Mutating a nanobody against a response regulatory domain

The starting design is a nanobody whose CDR2 and CDR3 loops rest against a response regulatory domain-containing protein from Desulfovibrionaceae. All structures and binding outcomes here are predicted by computer; none is measured.

Target sequence: MRFLIIDDDETVHMYLTKLLSSYARCETVFSGAEAIEAFRKAVEDKDPFDTVFMDILMPEMDGHVATKGLRDLEVELGTNGPDEFKLVMITSLNDTKNVSQAFFKGYASCYIVKPFSKVRVLNELRENDIL

Starting nanobody: DVQLVESGGGVVQPGGSLRLSCVASGYTFSLYNMGWYRQAPGKEREKVAHINIGGRTTYADSAKGRFTISRDESKNTVYLQMNSLRPEDTAAYYCRARKPLSDPAYWGQGTLVTVSS

Predicted complex (target, then binder):
């Protein structure tokens, strides 16, 4: 399995990579633009990401916009449908609007609110069939 | 409080079909992820199918290709269409409801499915 971790905070990259590296090969990027480039390259290399971990609050391109960009890219590259990536939102935002947008527009599998514990993250990932 | 009532269980021959229903009350149905679980005698409860608030579905390997979960917002009901039933599918089937950001799950009382030759 390959995971893409998208957050402008390097501390989140290090924490999630340490937590998840026994389950998947993790790649980290700092922005939505970098995520789009990494996702395209992974598909071209025939080594696609299975799951994307997405923060919402990022400079320039928020995580909802980045998610739409990745879903549009899946359609362009023909990887949508049964093989589409699973989306995990990991963010400090906990309001109904952001949760609904993630599930209905982003096709999220789950939504995890910061701050979080190791146990909380792993339980949510198992509950929602990511792990 | 949330209440979940399962129905549609019964006795069926191998290769047959059943449709389970779970009617929900006491909450805003659209805010809950829904699932079907089963427990055979002497075994642990296991997930069969899950459908989130956005409509995304997942299935246990034993159910893929044979079972279909769906939800009807107008009837506050989640369904499990079970096709090509096998004796190994014999179990009590339970409906489960859980909000995406909430820890507590709610369970129905179960409906019995028996697949016998």
């Amino acid at each position: 399995m390959r995971f893409l971790i998208i957050d402008d905070d390097e501390t989140v990259h290090m924490y999630l990579t340490k937590l998840l590296s026994s389950y998947a090969r993790c790649e980290t990027v700092f922005s939505g633009a970098e995520a789009i480039e990494a996702f395209r390259k992974a598909v071209e290399d025939k080594d696609p990401f299975d799951t994307v971990f997405m923060d919402i609050l990022m400079p320039e391109m928020d995580g909802h916009v980045a998610t739409k960009g990745l879903r549009d890219l899946e359609v362009e590259l023909g990887t949508n449908g049964p093989d589409e990536f699973k989306l995990v939102m990991i963010t400090s935002l906990n309001d109904t609007k952001n949760v609904s947008q993630a599930f209905f527009k982003g096709y999220a599998s789950c939504y995890i609110v910061k701050p979080f514990s190791k146990v909380r993250v792993l339980n949510e990932l198992r509950e929602n069939d990511i792990l | 409080d949330v209440q979940l009532v399962e129905s549609g269980g019964g006795v069926v021959q191998p290769g047959g079909s059943l449709r389970l229903s779970c009617v929900a009350s006491g909450y805003t149905f659209s805010l809950y992820n829904m699932g079907w679980y089963r427990q055979a005698p002497g075994k642990e409860r296991e997930k069969v199918a899950h459908i989130n608030i956005g409509g995304r579905t997942t299935y246990a390997d034993s159910a893929k290709g044979r079972f279909t979960i769906s939800r009807d917002e107008s009837k506050n009901t989640v369904y499990l269409q079970m096709n090509s039933l096998r004796p190994e599918d014999t179990a009590a089937y339970y409906c489960r409801a859980r909000k995406p950001l909430s820890d507590p799950a709610y369970w129905g009382q179960g409906t019995l499915v028996t697949v016998s030759s």

Numbering is sequential along each chain, with no antibody scheme. The nanobody's Asn52, Ile53 and Pro100 gather around the target's helical Phe103, while its Lys47, Arg56, Arg96 and Arg98 meet acidic target residues. Each mutant is built on the current lead, initially this design, and compared with it. Mutated residues are always the nanobody's.

1. Ile53 packs against target Phe103, and Arg56 forms a salt bridge with target Glu84 and a hydrogen bond with Ser109. Do Ile53Asn and Arg56Lys weaken or strengthen predicted binding? They weaken it sharply, leaving no reliable pose. Lysine keeps the charge, but polar asparagine may be a poor partner for an aromatic ring.

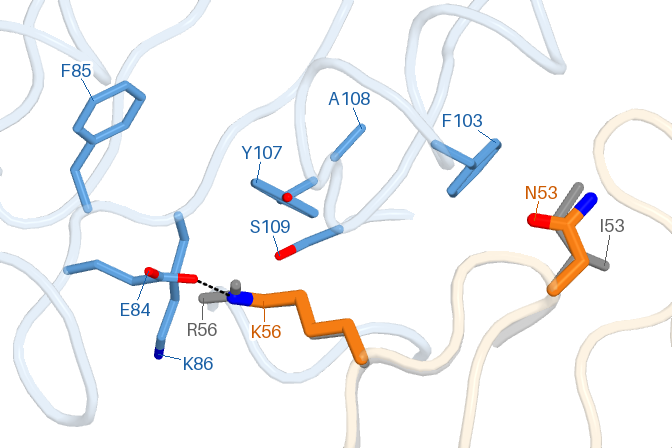
Ile53Asn and Arg56Lys near target Phe103 and Glu84, with old side chains gray, new ones orange and target residues blue. Only one of the repeated predictions is pictured each time, with dashes for its possible hydrogen bonds; some don't hold up in repeat predictions, and the text doesn't count them.

2. Beside Ile53, Gly54 grazes target Phe103 and Phe104. Is predicted binding worse or better with Ile53Val and Gly54Asp? Much worse, and the placement becomes uncertain. Valine is a modest change, so the likelier problem is a charge pushed toward those nonpolar rings.

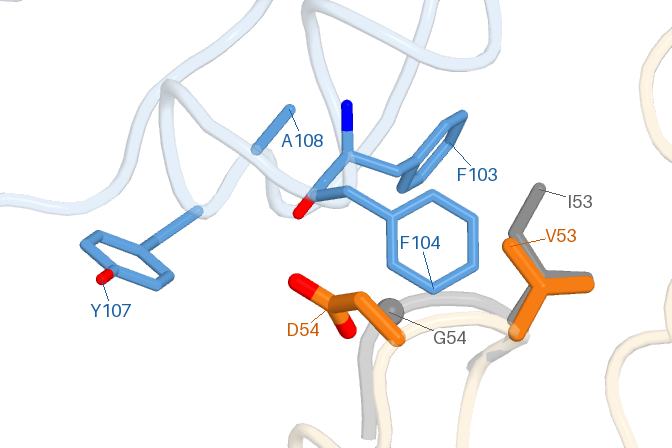
Ile53Val and Gly54Asp, laid onto the earlier pose, near target Phe103 and Phe104.

3. Asn52 touches target Phe103 and hydrogen-bonds to the Ala108 backbone, while Arg56 and Arg96 pair with target Glu84 and Glu127. Do Asn52His, Arg56Tyr and Arg96Gln improve, impair or maintain binding? They likely impair it severely. No dependable pose emerges, and the blame cannot be divided among the three.

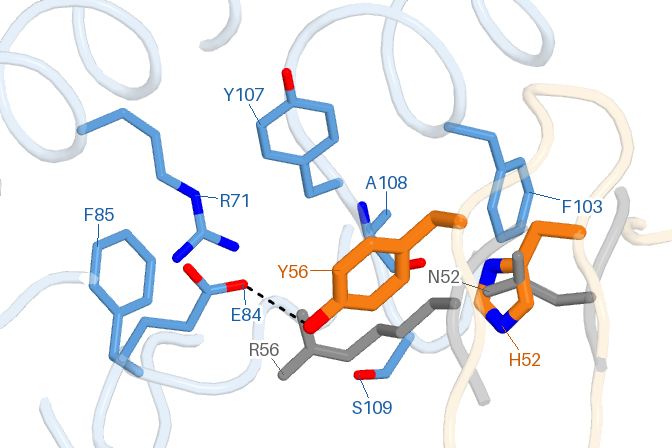
Asn52His and Arg56Tyr near target Glu84, Phe103 and Ala108.

4. In CDR3, Arg96 pairs with target Glu127, Arg98 with Glu124 and Glu127, and Asp103 with target Arg120. Which way do Arg96Tyr, Arg98Thr and Asp103Asn shift affinity? Downward; it likely drops. Tyr96 hydrogen-bonds to Glu127, but the other two lose steady contact. A neutral hydrogen bond probably cannot replace the network of salt bridges.

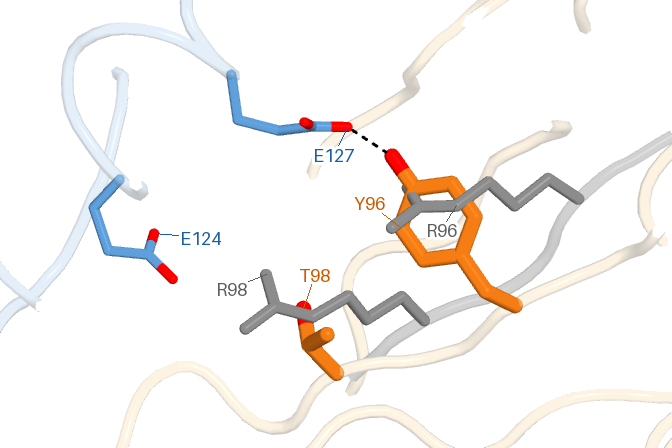
Arg96Tyr and Arg98Thr near target Glu124 and Glu127.

5. Arg56 and Arg96 reach separate target glutamates, Glu84 and Glu127. What happens to binding with Arg56Tyr and Arg96Ile? It likely falls a long way, with no trustworthy pose. Lost charge pairing could be responsible, as could an ill-fitting tyrosine.

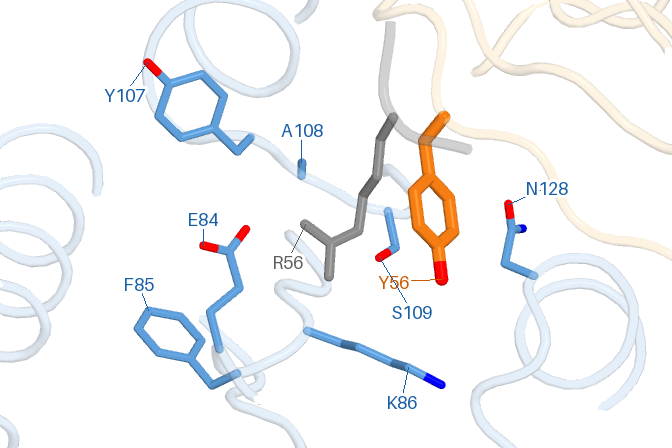
Arg56Tyr near target Glu84 and Ser109.

6. Leu31 has no steady contact, whereas Leu101 lies against target Val99, Tyr111 and Val113. Do Leu31Ile and Leu101Gly weaken or strengthen binding? Neither; the prediction holds about steady, and the lead stays. Ile31 brushes target Thr96, and Gly101 only skims its patch. Leucine's packing seems dispensable, though new framework contacts with target Glu127 may compensate.

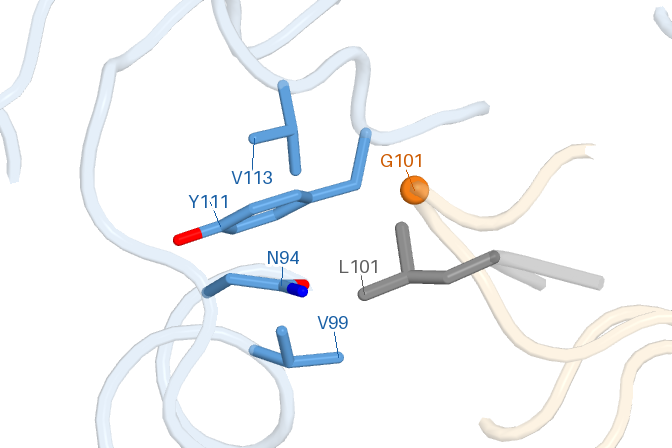
Leu101Gly near target Val99, Tyr111 and Val113.

7. Arg56 pairs with target Glu84 but also sits near the positive Arg71, and Thr58 hydrogen-bonds to target Asp129. Is predicted binding worse or better with Arg56Gly and Thr58Val? Neither; it is about unchanged, so the lead stays. Gly56 loses contact, while Val58 still touches Asp129. Relief of repulsion may offset the lost salt bridge, which makes poor fit a better explanation for the Arg56Tyr results.

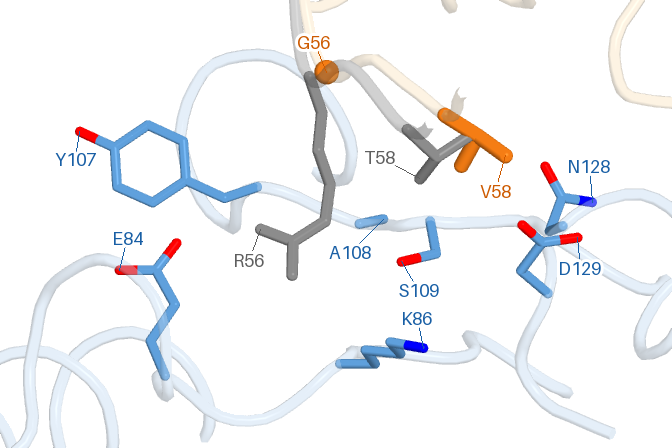
Arg56Gly and Thr58Val near target Glu84 and Asp129.

8. Ile53 rests on target Phe103, and Arg96 pairs with target Glu127. Do Ile53Trp and Arg96Tyr improve, impair or maintain binding? They likely impair it greatly, and the pose is unresolved. Mutant 4 keeps a pose with Tyr96, so suspicion falls on the bulky tryptophan.

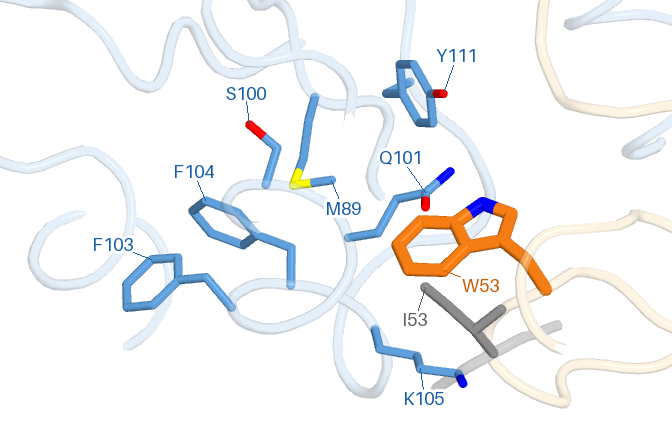
Ile53Trp near target Phe103 and Phe104.

9. Arg98 bridges target Glu124 and Glu127, and Leu101 covers the patch around target Val99. In which direction do Arg98Asn and Leu101Tyr move affinity? Downward; it likely declines. Tyr101 meets target Asn94, Val99 and Val113 and makes a backbone hydrogen bond with Arg120, but Asn98 hardly reaches Glu124. The missing positive charge probably outweighs those contacts.

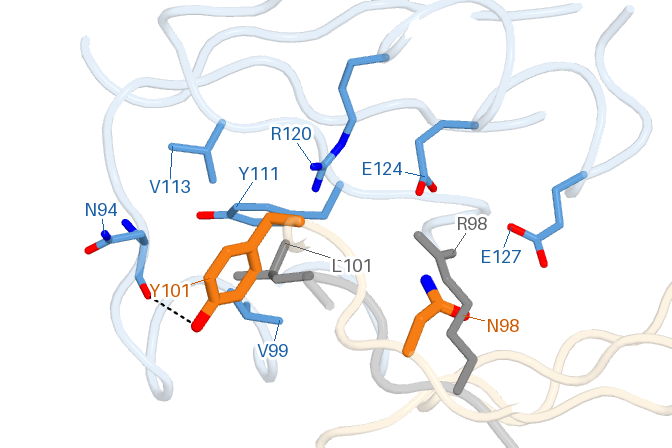
Arg98Asn and Leu101Tyr near target Val99, Glu124 and Glu127.

10. Gly54 lies just off target Phe103 and Phe104, and Arg56 contacts target Glu84 and Ser109. What happens to binding with Gly54Arg and Arg56Tyr? It likely goes far down, with no convincing placement. Either large side chain could crowd CDR2 against the target.

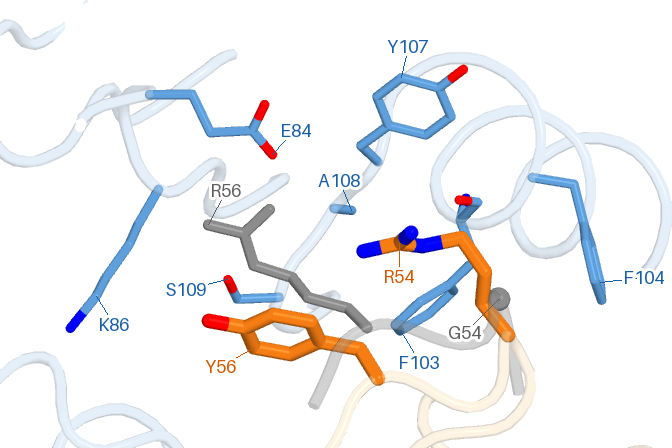
Gly54Arg and Arg56Tyr near target Glu84, Phe103 and Phe104.

11. Gly54 borders the target's paired phenylalanines, while Arg96 and Arg98 share target Glu127. Do Gly54Phe, Arg96Lys and Arg98Gly weaken or strengthen predicted binding? They weaken it greatly, and no clear pose survives. Other Arg98 replacements so far keep a pose, so the added ring at 54 is a plausible contributor.

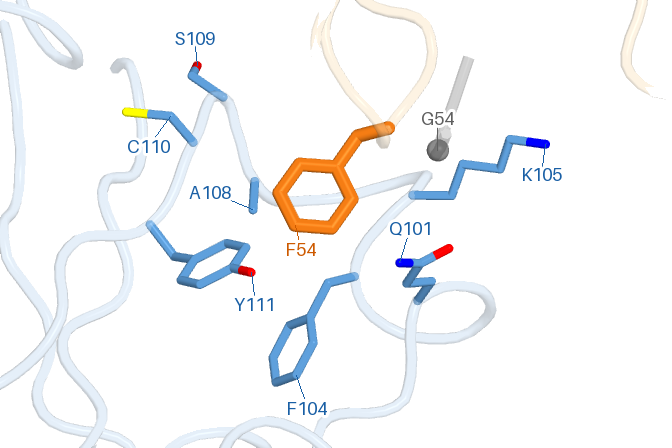
Gly54Phe near target Phe104 and Lys105.

12. Arg96 and Arg98 engage the target's Glu124 and Glu127 between them, and Leu101 touches target Val99. Is predicted binding worse or better with Arg96His, Arg98Ser and Leu101Phe? Worse. Phe101 settles against target Asn94, Val99 and Val113, but His96 and Ser98 hold no steady contact. Again, aromatic packing seems unable to repay lost salt bridges.

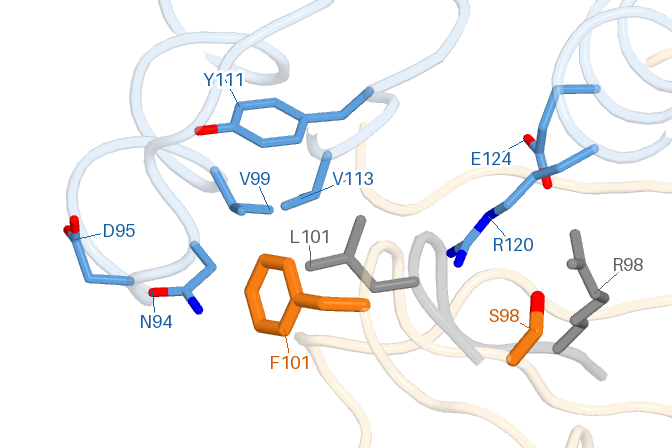
Arg98Ser and Leu101Phe near target Val99, Val113 and Glu124.

13. Gly54 grazes target Phe103, Pro100 packs against it, and Arg98 pairs with target Glu124 and Glu127. Do Gly54Ala, Arg98Thr and Pro100Phe improve, impair or maintain binding? They likely impair it badly. Ala54 contacts target Phe103 and Phe104, Thr98 disengages, and Phe100 meets target Val99, which Leu101 leaves. Losing proline may reshape CDR3, compounding the lost charge.

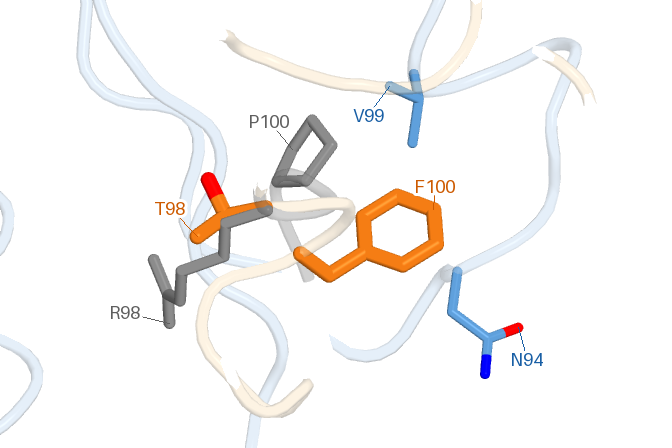
Arg98Thr and Pro100Phe near target Asn94 and Val99, with the old binder laid onto the new pose.

14. Ser30 has no steady contact, and Ile53 leans on target Phe103. Which way do Ser30Gly and Ile53Pro shift affinity? Upward; it likely rises, and this mutant becomes the current lead. Pro53 keeps the Phe103 contact, while Gly30 stays clear. Nanobody Leu31 now reaches target Ser100, and His50 engages target Glu127. Proline may fix CDR2 in a favorable shape, though glycine could also help.

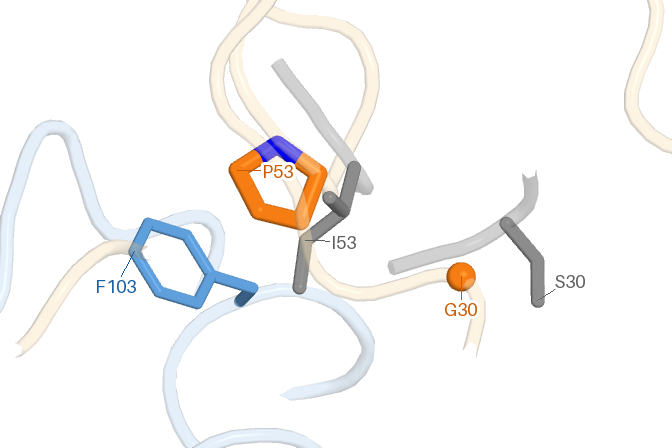
Ser30Gly and Ile53Pro, with target Phe103.

15. Leu101 now touches target Asn94, Val99, Tyr111 and Val113, and Asp103 pairs with target Arg120. What happens to binding with Leu101Glu and Asp103Leu? It likely goes up, and both join the lead. Glu101 packs against Val99 and Tyr111, and Leu103 against Arg120, whose long side chain offers nonpolar surface. Moving the negative charge may ease the repulsion from target Glu124 seen at the start.

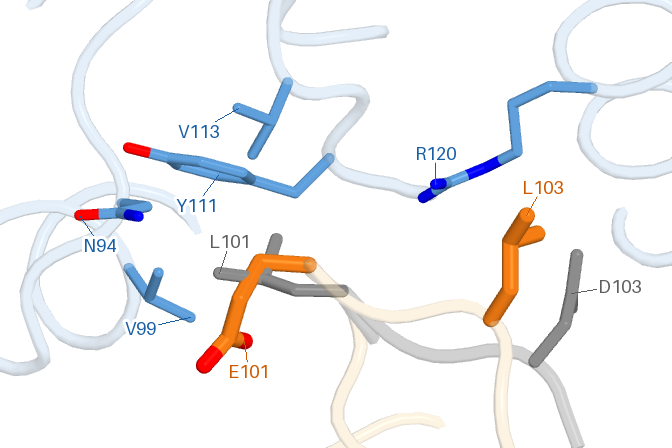
Leu101Glu and Asp103Leu near target Val99, Tyr111 and Arg120.

16. Phe29 has no steady contact, Leu31 now meets target Thr96, Ser100 and Phe104, and Ser102 brushes target Arg120. Do Phe29His, Leu31Val and Ser102Asp weaken or strengthen predicted binding? They strengthen it, and all three are carried forward. His29 stays clear, Val31 retains only Phe104, and Asp102 just grazes Arg120. Charge attraction may help, but the contacts do not explain the gain.

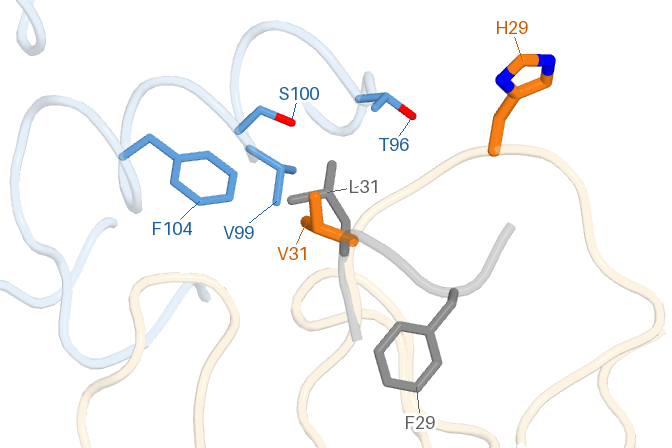
Phe29His and Leu31Val, with target Thr96, Ser100 and Phe104.

17. Arg56 pairs with target Glu84, Tyr59 skims target Asp129, and Arg98 bridges target Glu124 and Glu127. Is predicted binding worse or better with Arg56Tyr, Tyr59His and Arg98His? Far worse, so the lead stays. All three new residues make only glancing contact, and the salt bridges from 56 and 98 vanish. Mostly uncharged histidine is probably a poor substitute for Arg98.

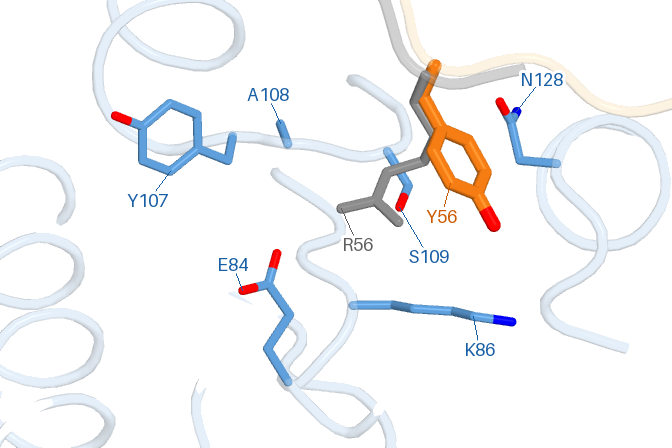
Arg56Tyr near target Glu84, Lys86 and Asn128.

The best design is mutant 16, which combines Phe29His, Ser30Gly, Leu31Val, Ile53Pro, Leu101Glu, Ser102Asp and Asp103Leu. It is predicted to bind far better than the start, with a confidently modelled interface.

Final nanobody: DVQLVESGGGVVQPGGSLRLSCVASGYTHGVYNMGWYRQAPGKEREKVAHINPGGRTTYADSAKGRFTISRDESKNTVYLQMNSLRPEDTAAYYCRARKPEDLPAYWGQGTLVTVSS

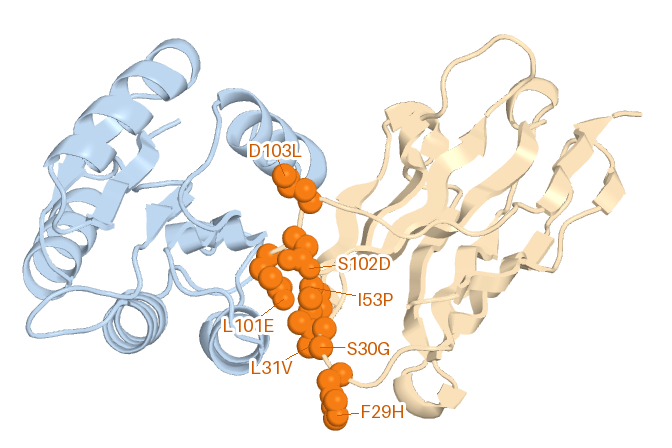
The final complex, with the target pale blue, the nanobody pale orange and changed side chains as orange spheres.

The predictions favor two main features, though no mutation is tested alone. One is positive charge facing target Glu124, Glu127 and Asp129, supplied by nanobody Arg96, Arg98 and Lys47, with Tyr37 and His50 also contacting Glu127. The other is compact packing around target Phe103 and Phe104, from nanobody Val31, Asn52, Pro53 and Pro100, with Asn52 also hydrogen-bonding to the target backbone.

Nanobody position 101 appears tolerant, accepting glycine or glutamate, and position 103 can meet target Arg120 with leucine. Position 56 can take glycine alongside Val58, but every mutant with tyrosine there fares much worse. The predictions also argue against replacing Arg96, Arg98 or Gly54, and against bulky or polar side chains at 53.